# Editing a nanobody against an S4 domain-containing protein

The target was an RNA-binding S4 domain-containing protein from Arcanobacterium, possibly just one domain of it. The site spanned target residues 18–36, which include helical segments, and the mostly loop stretch 59–73, with E2 alongside.

Target sequence: MEECALRLPVKLGQFLKIVNWAESGGEARALIQSGAVEVNGAPEIRHSHQLQEGDVVALKAENGMPAAAIDTYRLVAQ

Starting nanobody: QVQLQESGGGLVQAGGSLRLSCAASGNIGRILRMGWYRQAPGKERELVAGIDNLGILKYADSVKGRFTISRDNAKNTVYLQMNSLKPEDTAVYYCAVYVLFRGASVTVLEYWGQGTQVTVSS

Folding the sequences together gives this model.
């Protein structure tokens, strides 16, 4: 599982922009509200959800098989 | 949609090298991730190497120092250079991409190639 070192806490929507899963706040909100983003194994639909050290954030595909961890980060404090 | 075409597999002696290619075509959208996976008979499919949207590279521990992933964004193509091949590298190698589409809603879709066989003989 890949680690992402950043200043914490951070809002989920901002995290998507930091890791370039989304190019804008609007795109980040749309991805989150669609259920494509999981936090600690569960869908999170609130773009303002605050992420903490140790959180595992994954981007899932709508048509996905159980995915290998290309699109998963564990957050660590800088 | 997106089509993936792998090439470059084959039969090679232990210690040899192969270079895999995976070209994406069709309605590509925005590619967020590209990577190579492999599956040996009776085993789960595993990540071999990946490159994310920040350009960060990942490797399975078993291939570090022997395999190199790279991409050519102009050609929407990812490569896997495999050096110092071992019999345990024998598997079907699959290319995978995660693509973001902006239609009626924003979606992320996962696409896989058909797979290319790599066989390493001792």
């Amino acid at each position: 599982m890949e680690e992402c070192a950043l200043r914490l806490p951070v809002k989920l929507g901002q995290f998507l922009k930091i890791v370039n899963w989304a190019e804008s706040g609007g795109e980040a909100r749309a991805l989150i509200q669609s259920g494509a983003v999981e936090v600690n194994g569960a869908p999170e639909i609130r773009h303002s959800h605050q992420l903490q050290e140790g959180d595992v954030v994954a981007l899932k595909a709508e048509n996905g098989m159980p995915a290998a961890a290309i699109d998963t980060y564990r957050l660590v404090a800088q | 949609q997106v089509q993936l075409q792998e090439s470059g597999g084959g039969l090679v002696q232990a210690g040899g090298s192969l270079r895999l290619s995976c070209a994406a075509s069709g309605n590509i959208g925005r590619i967020l991730r590209m990577g190579w996976y492999r599956q040996a008979p009776g085993k789960e499919r595993e990540l071999v190497a990946g490159i994310d949207n920040l350009g960060i590279l990942k490797y399975a521990d078993s291939v570090k120092g022997r395999f190199t992933i790279s991409r050519d964004n102009a050609k929407n193509t990812v490569y896997l250079q495999m050096n110092s091949l071992k019999p345990e590298d024998t598997a079907v190698y699959y290319c995978a991409v995660y693509v973001l589409f902006r239609g009626a809603s924003v979606t992320v879709l996962e696409y896989w190639g058909q797979g290319t066989q790599v066989t390493v003989s001792s």

All structures and outcomes here came from computation, not experiment. Numbering is sequential along each chain rather than by an antibody scheme. Every edit was to the binder, and each mutant was built on the running best.

## G35A, L54M, L100M and V106G

The predicted interface for this mutant was worse than that of the start. Binder L54 had rested on target V19, L100 on E27 and L31, and V106 on A30 and L31, while G35 had no steady contact. The mutant could not be placed reliably. Glycine may have stripped nonpolar cover from the target helix, but no edit was isolated.

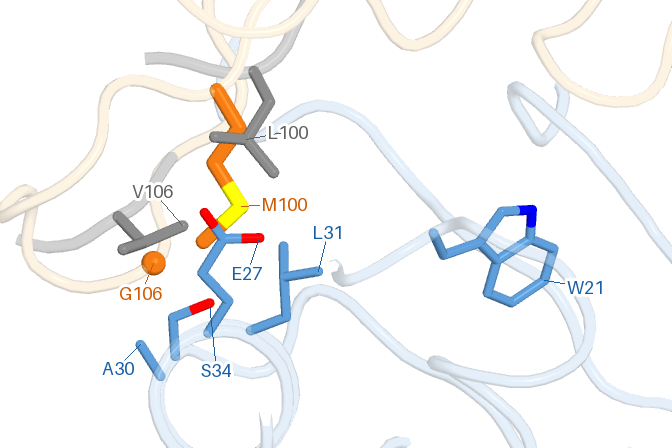
V106G and L100M near target E27, A30 and L31, with old side chains gray, new ones orange and target residues blue. Dashes in these pictures mark polar contacts in a single prediction; the text counts only contacts that most of the models share.

## R33D

With R33D, predicted affinity fell. Binder R33 in CDR1 had formed a salt bridge with target D71, lain against I70 and hydrogen-bonded to its backbone. Aspartate could not keep that bridge, which may have mattered in this background, though no dependable pose emerged to show it.

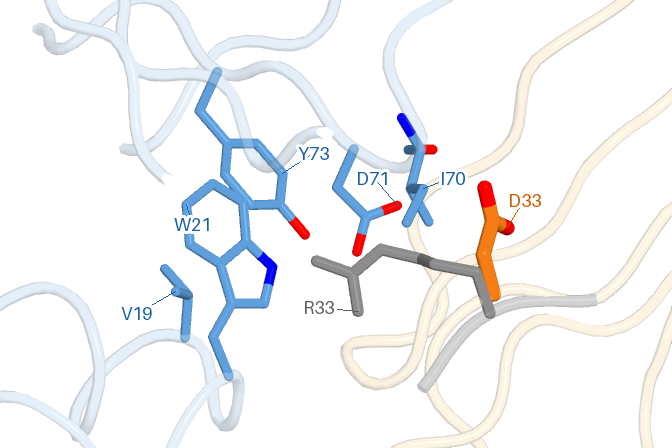
R33D beside target I70, D71 and Y73.

## R30Y, N53S, V106L and V108Y

These edits brought a large decline in predicted binding. Binder R30 had paired with target E23 and E27, N53 had hydrogen-bonded to the V19 and N20 backbone, V106 had touched A30 and L31, and V108 had sat on A61. The new binding mode was uncertain. Lost charge pairing and added bulk were both plausible causes.

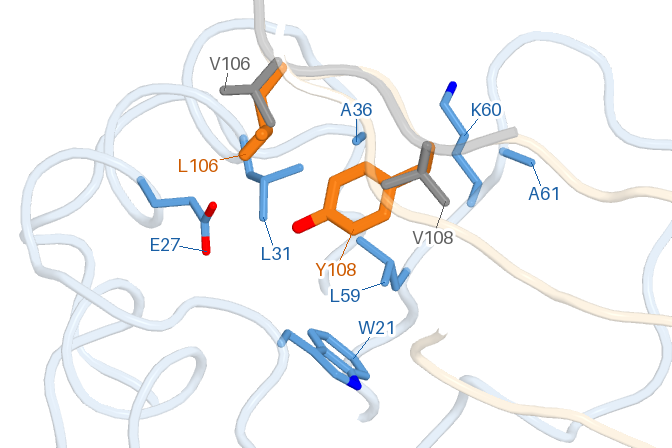
V108Y and V106L, laid onto the earlier pose, near target L31, L59 and A61.

## L109F and E110H

The modelled interface for this pair was worse than that of the running best. In CDR3, L109 had leaned on target N63, while E110 touched G64 and hydrogen-bonded to N63 through its own backbone. Two rings may have fitted this loop poorly, but the model settled on no clear arrangement.

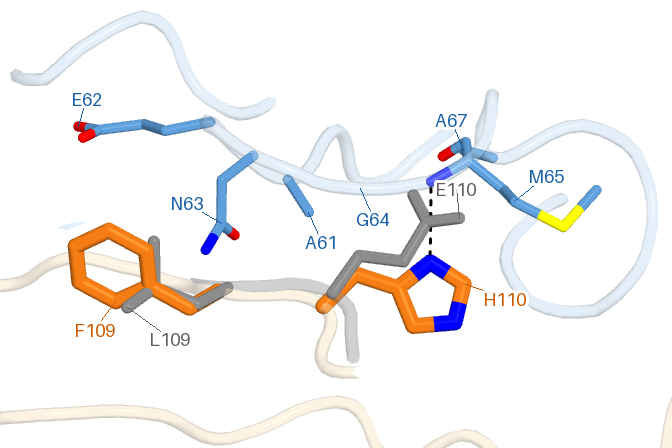
E110H and L109F near target N63, G64 and M65.

## R33P, V106I, L109I and E110L

With these four edits, expected affinity dropped. Proline removed the charge that binder R33 had offered target D71, and could also have strained the backbone. The other edits altered side chains facing target A30, L31, N63 and G64. Without a trustworthy pose, their separate effects stayed unknown.

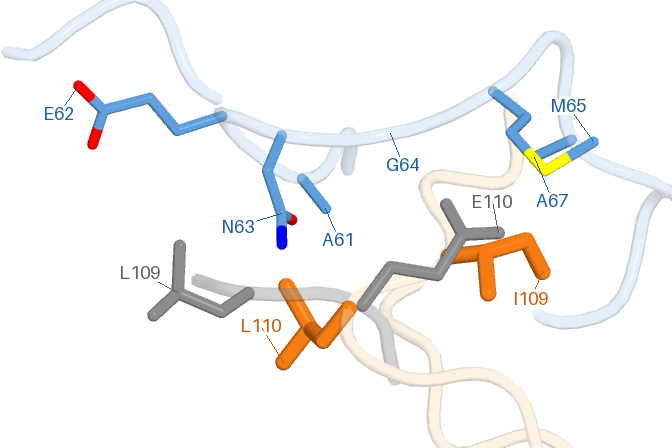
E110L and L109I, laid onto the earlier pose, near target N63, G64 and M65.

## L100R and L109K

Introducing this pair gave a decline in predicted binding. Binder L100 had covered target E27 and L31, and L109 had met N63. No reliable complex formed in the model. Although acidic target residues lay nearby, positive charges apparently did not make up for the two leucines.

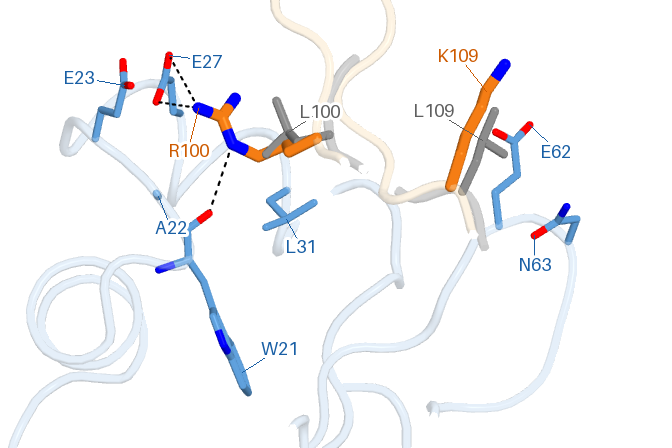
L100R and L109K near target E27, L31, E62 and N63.

## R33D, D52N, V106I and E110L

The predicted interface for this mutant was better than that of the start, and it became the running best. Binder I106 kept target A30 and L31 and added E27. L110 retained the backbone hydrogen bond to N63 and lay against P66 instead of G64, and framework W112 also reached P66. N52 preserved the hydrogen bond to Y73.

Binder D33 still touched target I70 but put a negative charge near D71. Since R33D alone had lowered predicted binding, the added nonpolar contact may have outweighed a cost there. V106I and E110L had also appeared in a losing mutant, so the combination mattered.

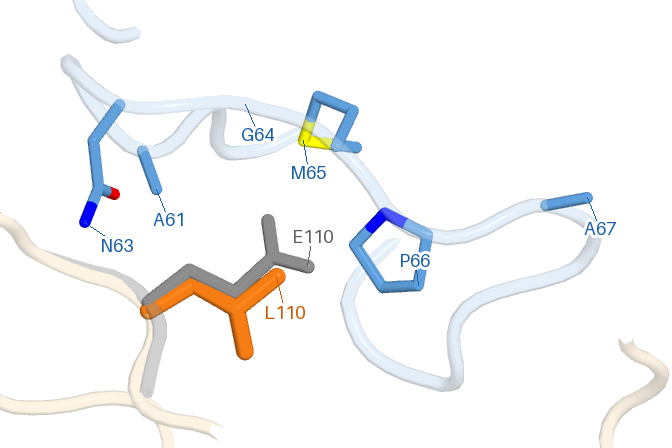
E110L near target N63, M65 and P66.

## Y98L

With Y98L, predicted affinity rose, and the edit was carried forward. In the running best, binder Y98 had contacted target A61 and D71 and hydrogen-bonded to D71. Leucine only grazed L59, A61 and D71, so the contacts did not explain the gain. A smaller nonpolar side chain may have let the surrounding surfaces settle together.

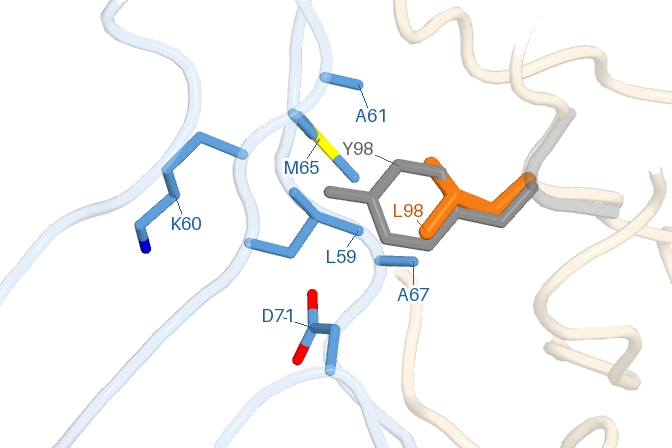
Y98L among target L59, A61 and D71.

## L32K

Introducing L32K caused a large loss of predicted binding. Binder L32 in CDR1 had only brushed target N20, W21 and L59, yet the lysine mutant had no well-defined pose. Leucine may have supported the loop's shape or occupied a space too nonpolar for a charge.

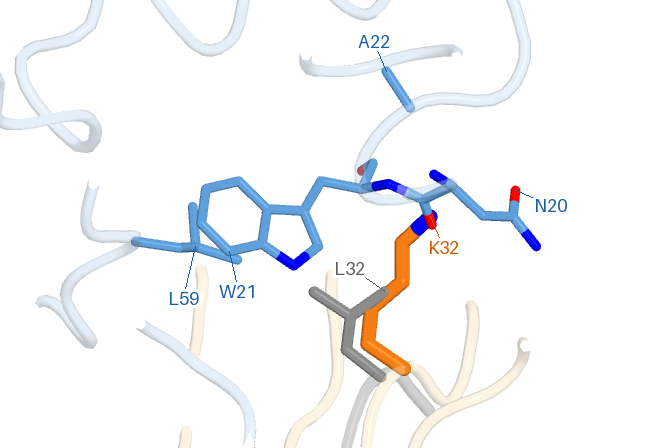
L32K near target N20, W21 and L59.

## D33S and I51P

The computed interface for this pair was far worse than that of the running best. Binder S33 hydrogen-bonded to target D71, where D33 had most recently bonded to the I70 backbone. P51 lost isoleucine's faint contact with I70. Binder L32, N52 and L98 gained contacts, but L54 left target N20 and K58 left I70. Proline may have distorted CDR2, though it was not tested alone.

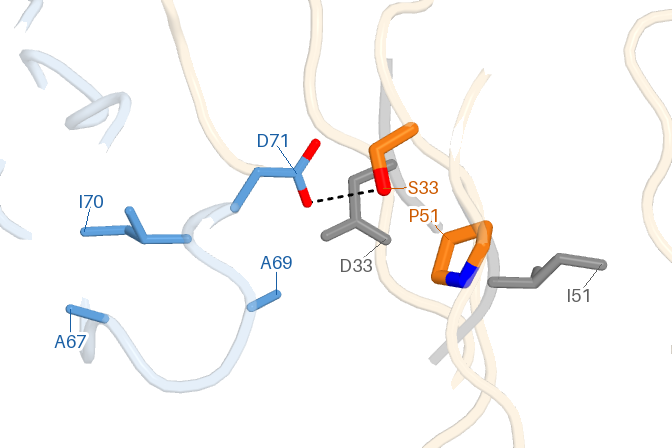
D33S and I51P near target I70 and D71.

## N52I and L57I

With these CDR2 edits, modelled affinity rose, making this the running best. Binder I52 stayed against target I70 but gave up the hydrogen bond to Y73, and I57 lost a marginal contact with I70. Framework L47 and Y37 now met target I70 and P66, respectively. A more nonpolar surround for I70 plausibly outweighed that lost bond, the departure of binder N53 and L54 from target N20, and the renewed closeness of D33 to D71. Neither edit could be credited alone.

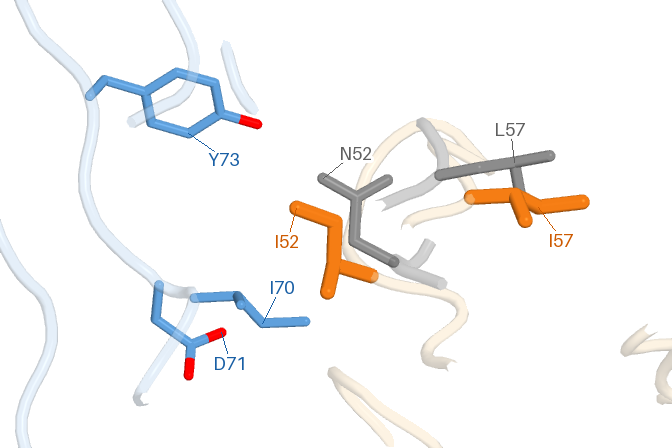
N52I and L57I near target I70 and Y73.

## I52L, L54E, R102K and V108S

This set produced a steep decline in predicted binding. Binder L52 still touched target I70, and K102 kept the salt bridge to E27. However, E54 lost leucine's contact with V19. S108 exchanged contact with A61 for a hydrogen bond to the K60 backbone, keeping its backbone bond to E62. Binder N53 also lost W21 and its bond to Y73, and Y37 lost P66. The two polar replacements for nonpolar side chains were the likeliest causes.

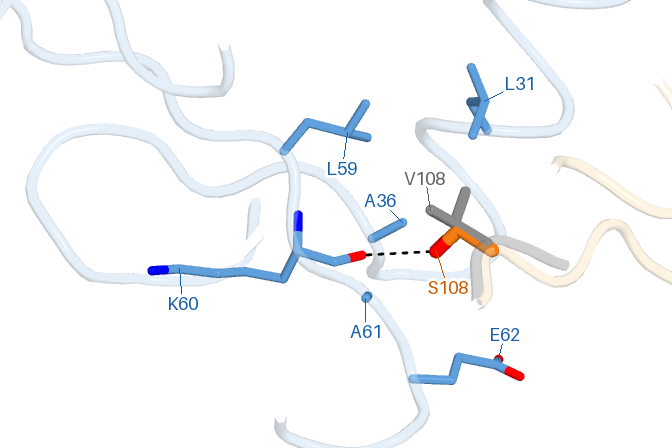
V108S near target K60, A61 and E62.

## D33E

The predicted interface for D33E was far worse than that of the running best. Binder D33 had merely been near target D71, whereas the longer glutamate pressed against I70 and D71. Binder N53 lost its contacts with W21 and Y73. Extending an acid toward another acid probably disturbed the neighbouring CDR2 fit.

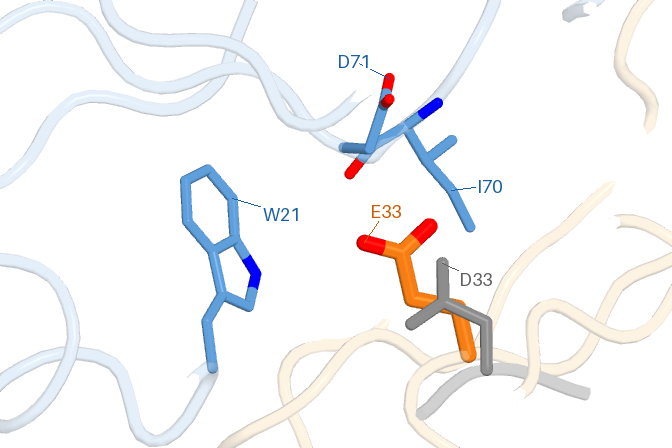
D33E beside target I70 and D71.

## R30S, I56L, L98D and L100H

With these edits, expected affinity fell sharply. Binder R30 had bridged target E23 and E27 and hydrogen-bonded to the N20 and W21 backbone. I56 had touched E2 and Y73, L98 had by now settled on M65, and L100 lay on L31. The mutant's placement was unresolved. Losing the arginine and making two nonpolar contacts polar could each have contributed.

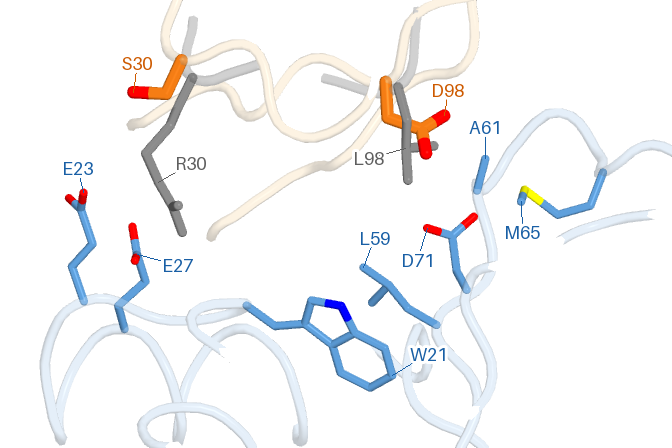
R30S and L98D, laid onto the earlier pose, near target E23, E27, M65 and D71.

## L109Q

Introducing L109Q gave a large decline in predicted binding. Binder L109 had rested on target N63, while glutamine hydrogen-bonded to E62 instead. Binder T107 gained contact with E62, but Y37 and W112 both lost P66. Leucine may have held CDR3 in a position that let the framework reach the target loop.

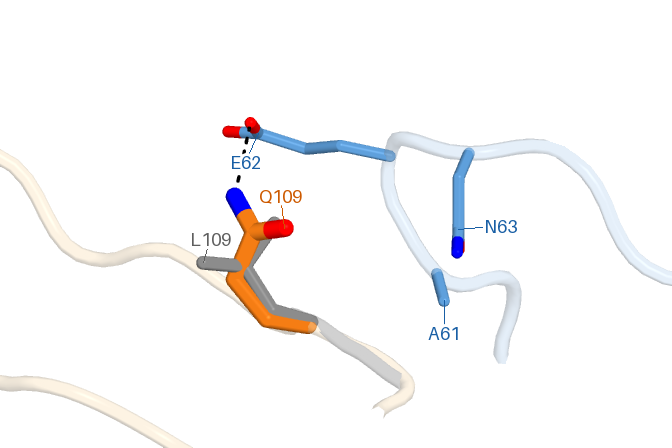
L109Q near target E62 and N63.

## L110E

The modelled interface for this reversion was far worse than that of the running best. Binder L110 had covered target M65 and P66. Glutamate kept the backbone bond to N63, touched G64 and added a hydrogen bond to the M65 backbone, but Y37 and W112 again lost P66. This single edit isolated the value of leucine here, suggesting that nonpolar contact counted for more than an extra hydrogen bond.

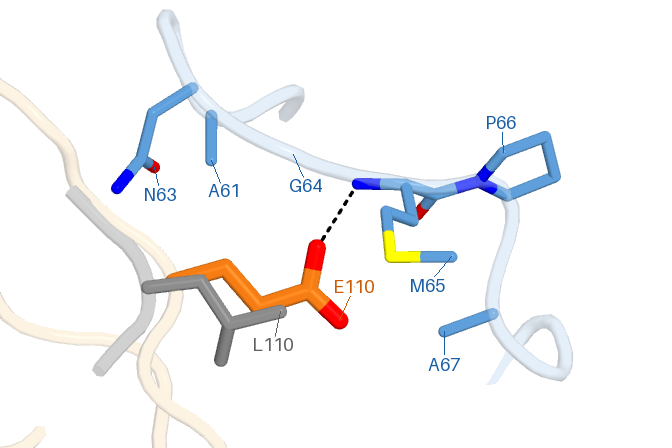
L110E near target G64, M65 and P66.

## R30S, L98Y, L100F and R102K

With this set, predicted affinity fell a long way, and no convincing pose remained. Serine removed binder R30's salt bridges to target E23 and E27. Aromatic rings replaced the leucines on M65 and L31, and lysine replaced the other arginine paired with E27. The earlier preference for leucine over tyrosine at 98 fitted this result but could not apportion it.

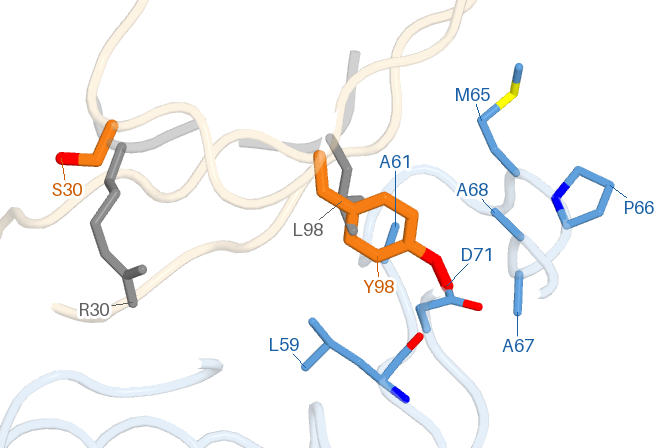
L98Y and R30S, with target L59, A61, M65 and D71 drawn.

## L32Y, D33N, L98K and R102K

These edits brought a large drop in expected binding. Asparagine removed the like charge near target D71, but tyrosine enlarged binder position 32 beside W21, and lysine put a charge where L98 had met M65. R102K altered a partner of E27. The complex was too uncertain to show which change mattered.

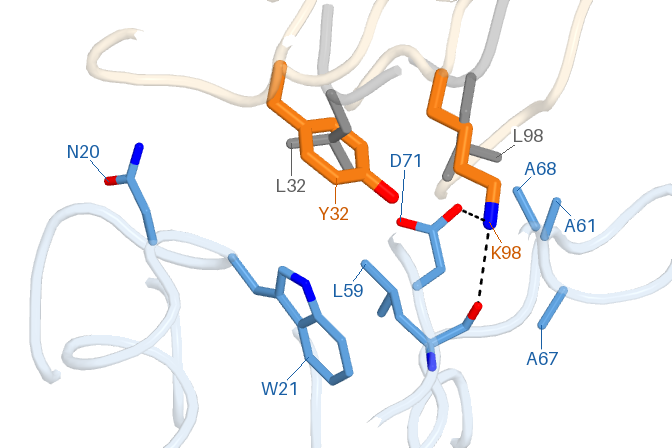
L98K and L32Y near target W21, L59 and D71.

## What the predictions favored

The best design was the one reached with N52I and L57I. Relative to the start it carried R33D, D52I, L57I, Y98L, V106I and E110L, and it had a confidently modelled interface with far better predicted binding.

Final nanobody: QVQLQESGGGLVQAGGSLRLSCAASGNIGRILDMGWYRQAPGKERELVAGIINLGIIKYADSVKGRFTISRDNAKNTVYLQMNSLKPEDTAVYYCAVLVLFRGASITVLLYWGQGTQVTVSS

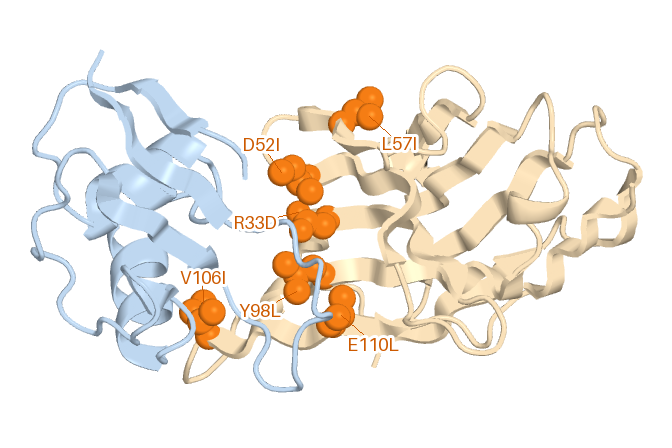
The final complex, with the target pale blue, the binder pale orange and side chains that differ from the start as orange spheres.

The predictions favored nonpolar cover for the target's 61–70 loop. The clearest evidence was for leucine at binder 110, on M65 and P66, at 109, on N63, and at 98, on M65. Framework Y37 and W112 joined them at P66, while I52 and L47 covered I70. Backbone hydrogen bonds from binder 108 and 110 secured target E62 and N63.

Elsewhere, the favored design kept positive side chains opposite target acids: R30 with E23 and E27, R102 with E27, and K58 with E2. Aliphatic L100 and I106 covered L31, L54 met V19, and N53 hydrogen-bonded to Y73 and the V19 backbone. These positions were edited only in groups or not at all, so their individual requirements were less certain.

The predictions argued against lysine at binder 32, glutamate at 33 or 110, glutamine at 109 and tyrosine at 98. Aspartate at 33 was tolerated only alongside other edits. Above all, they disfavored trading nonpolar contact around target P66 for an extra hydrogen bond.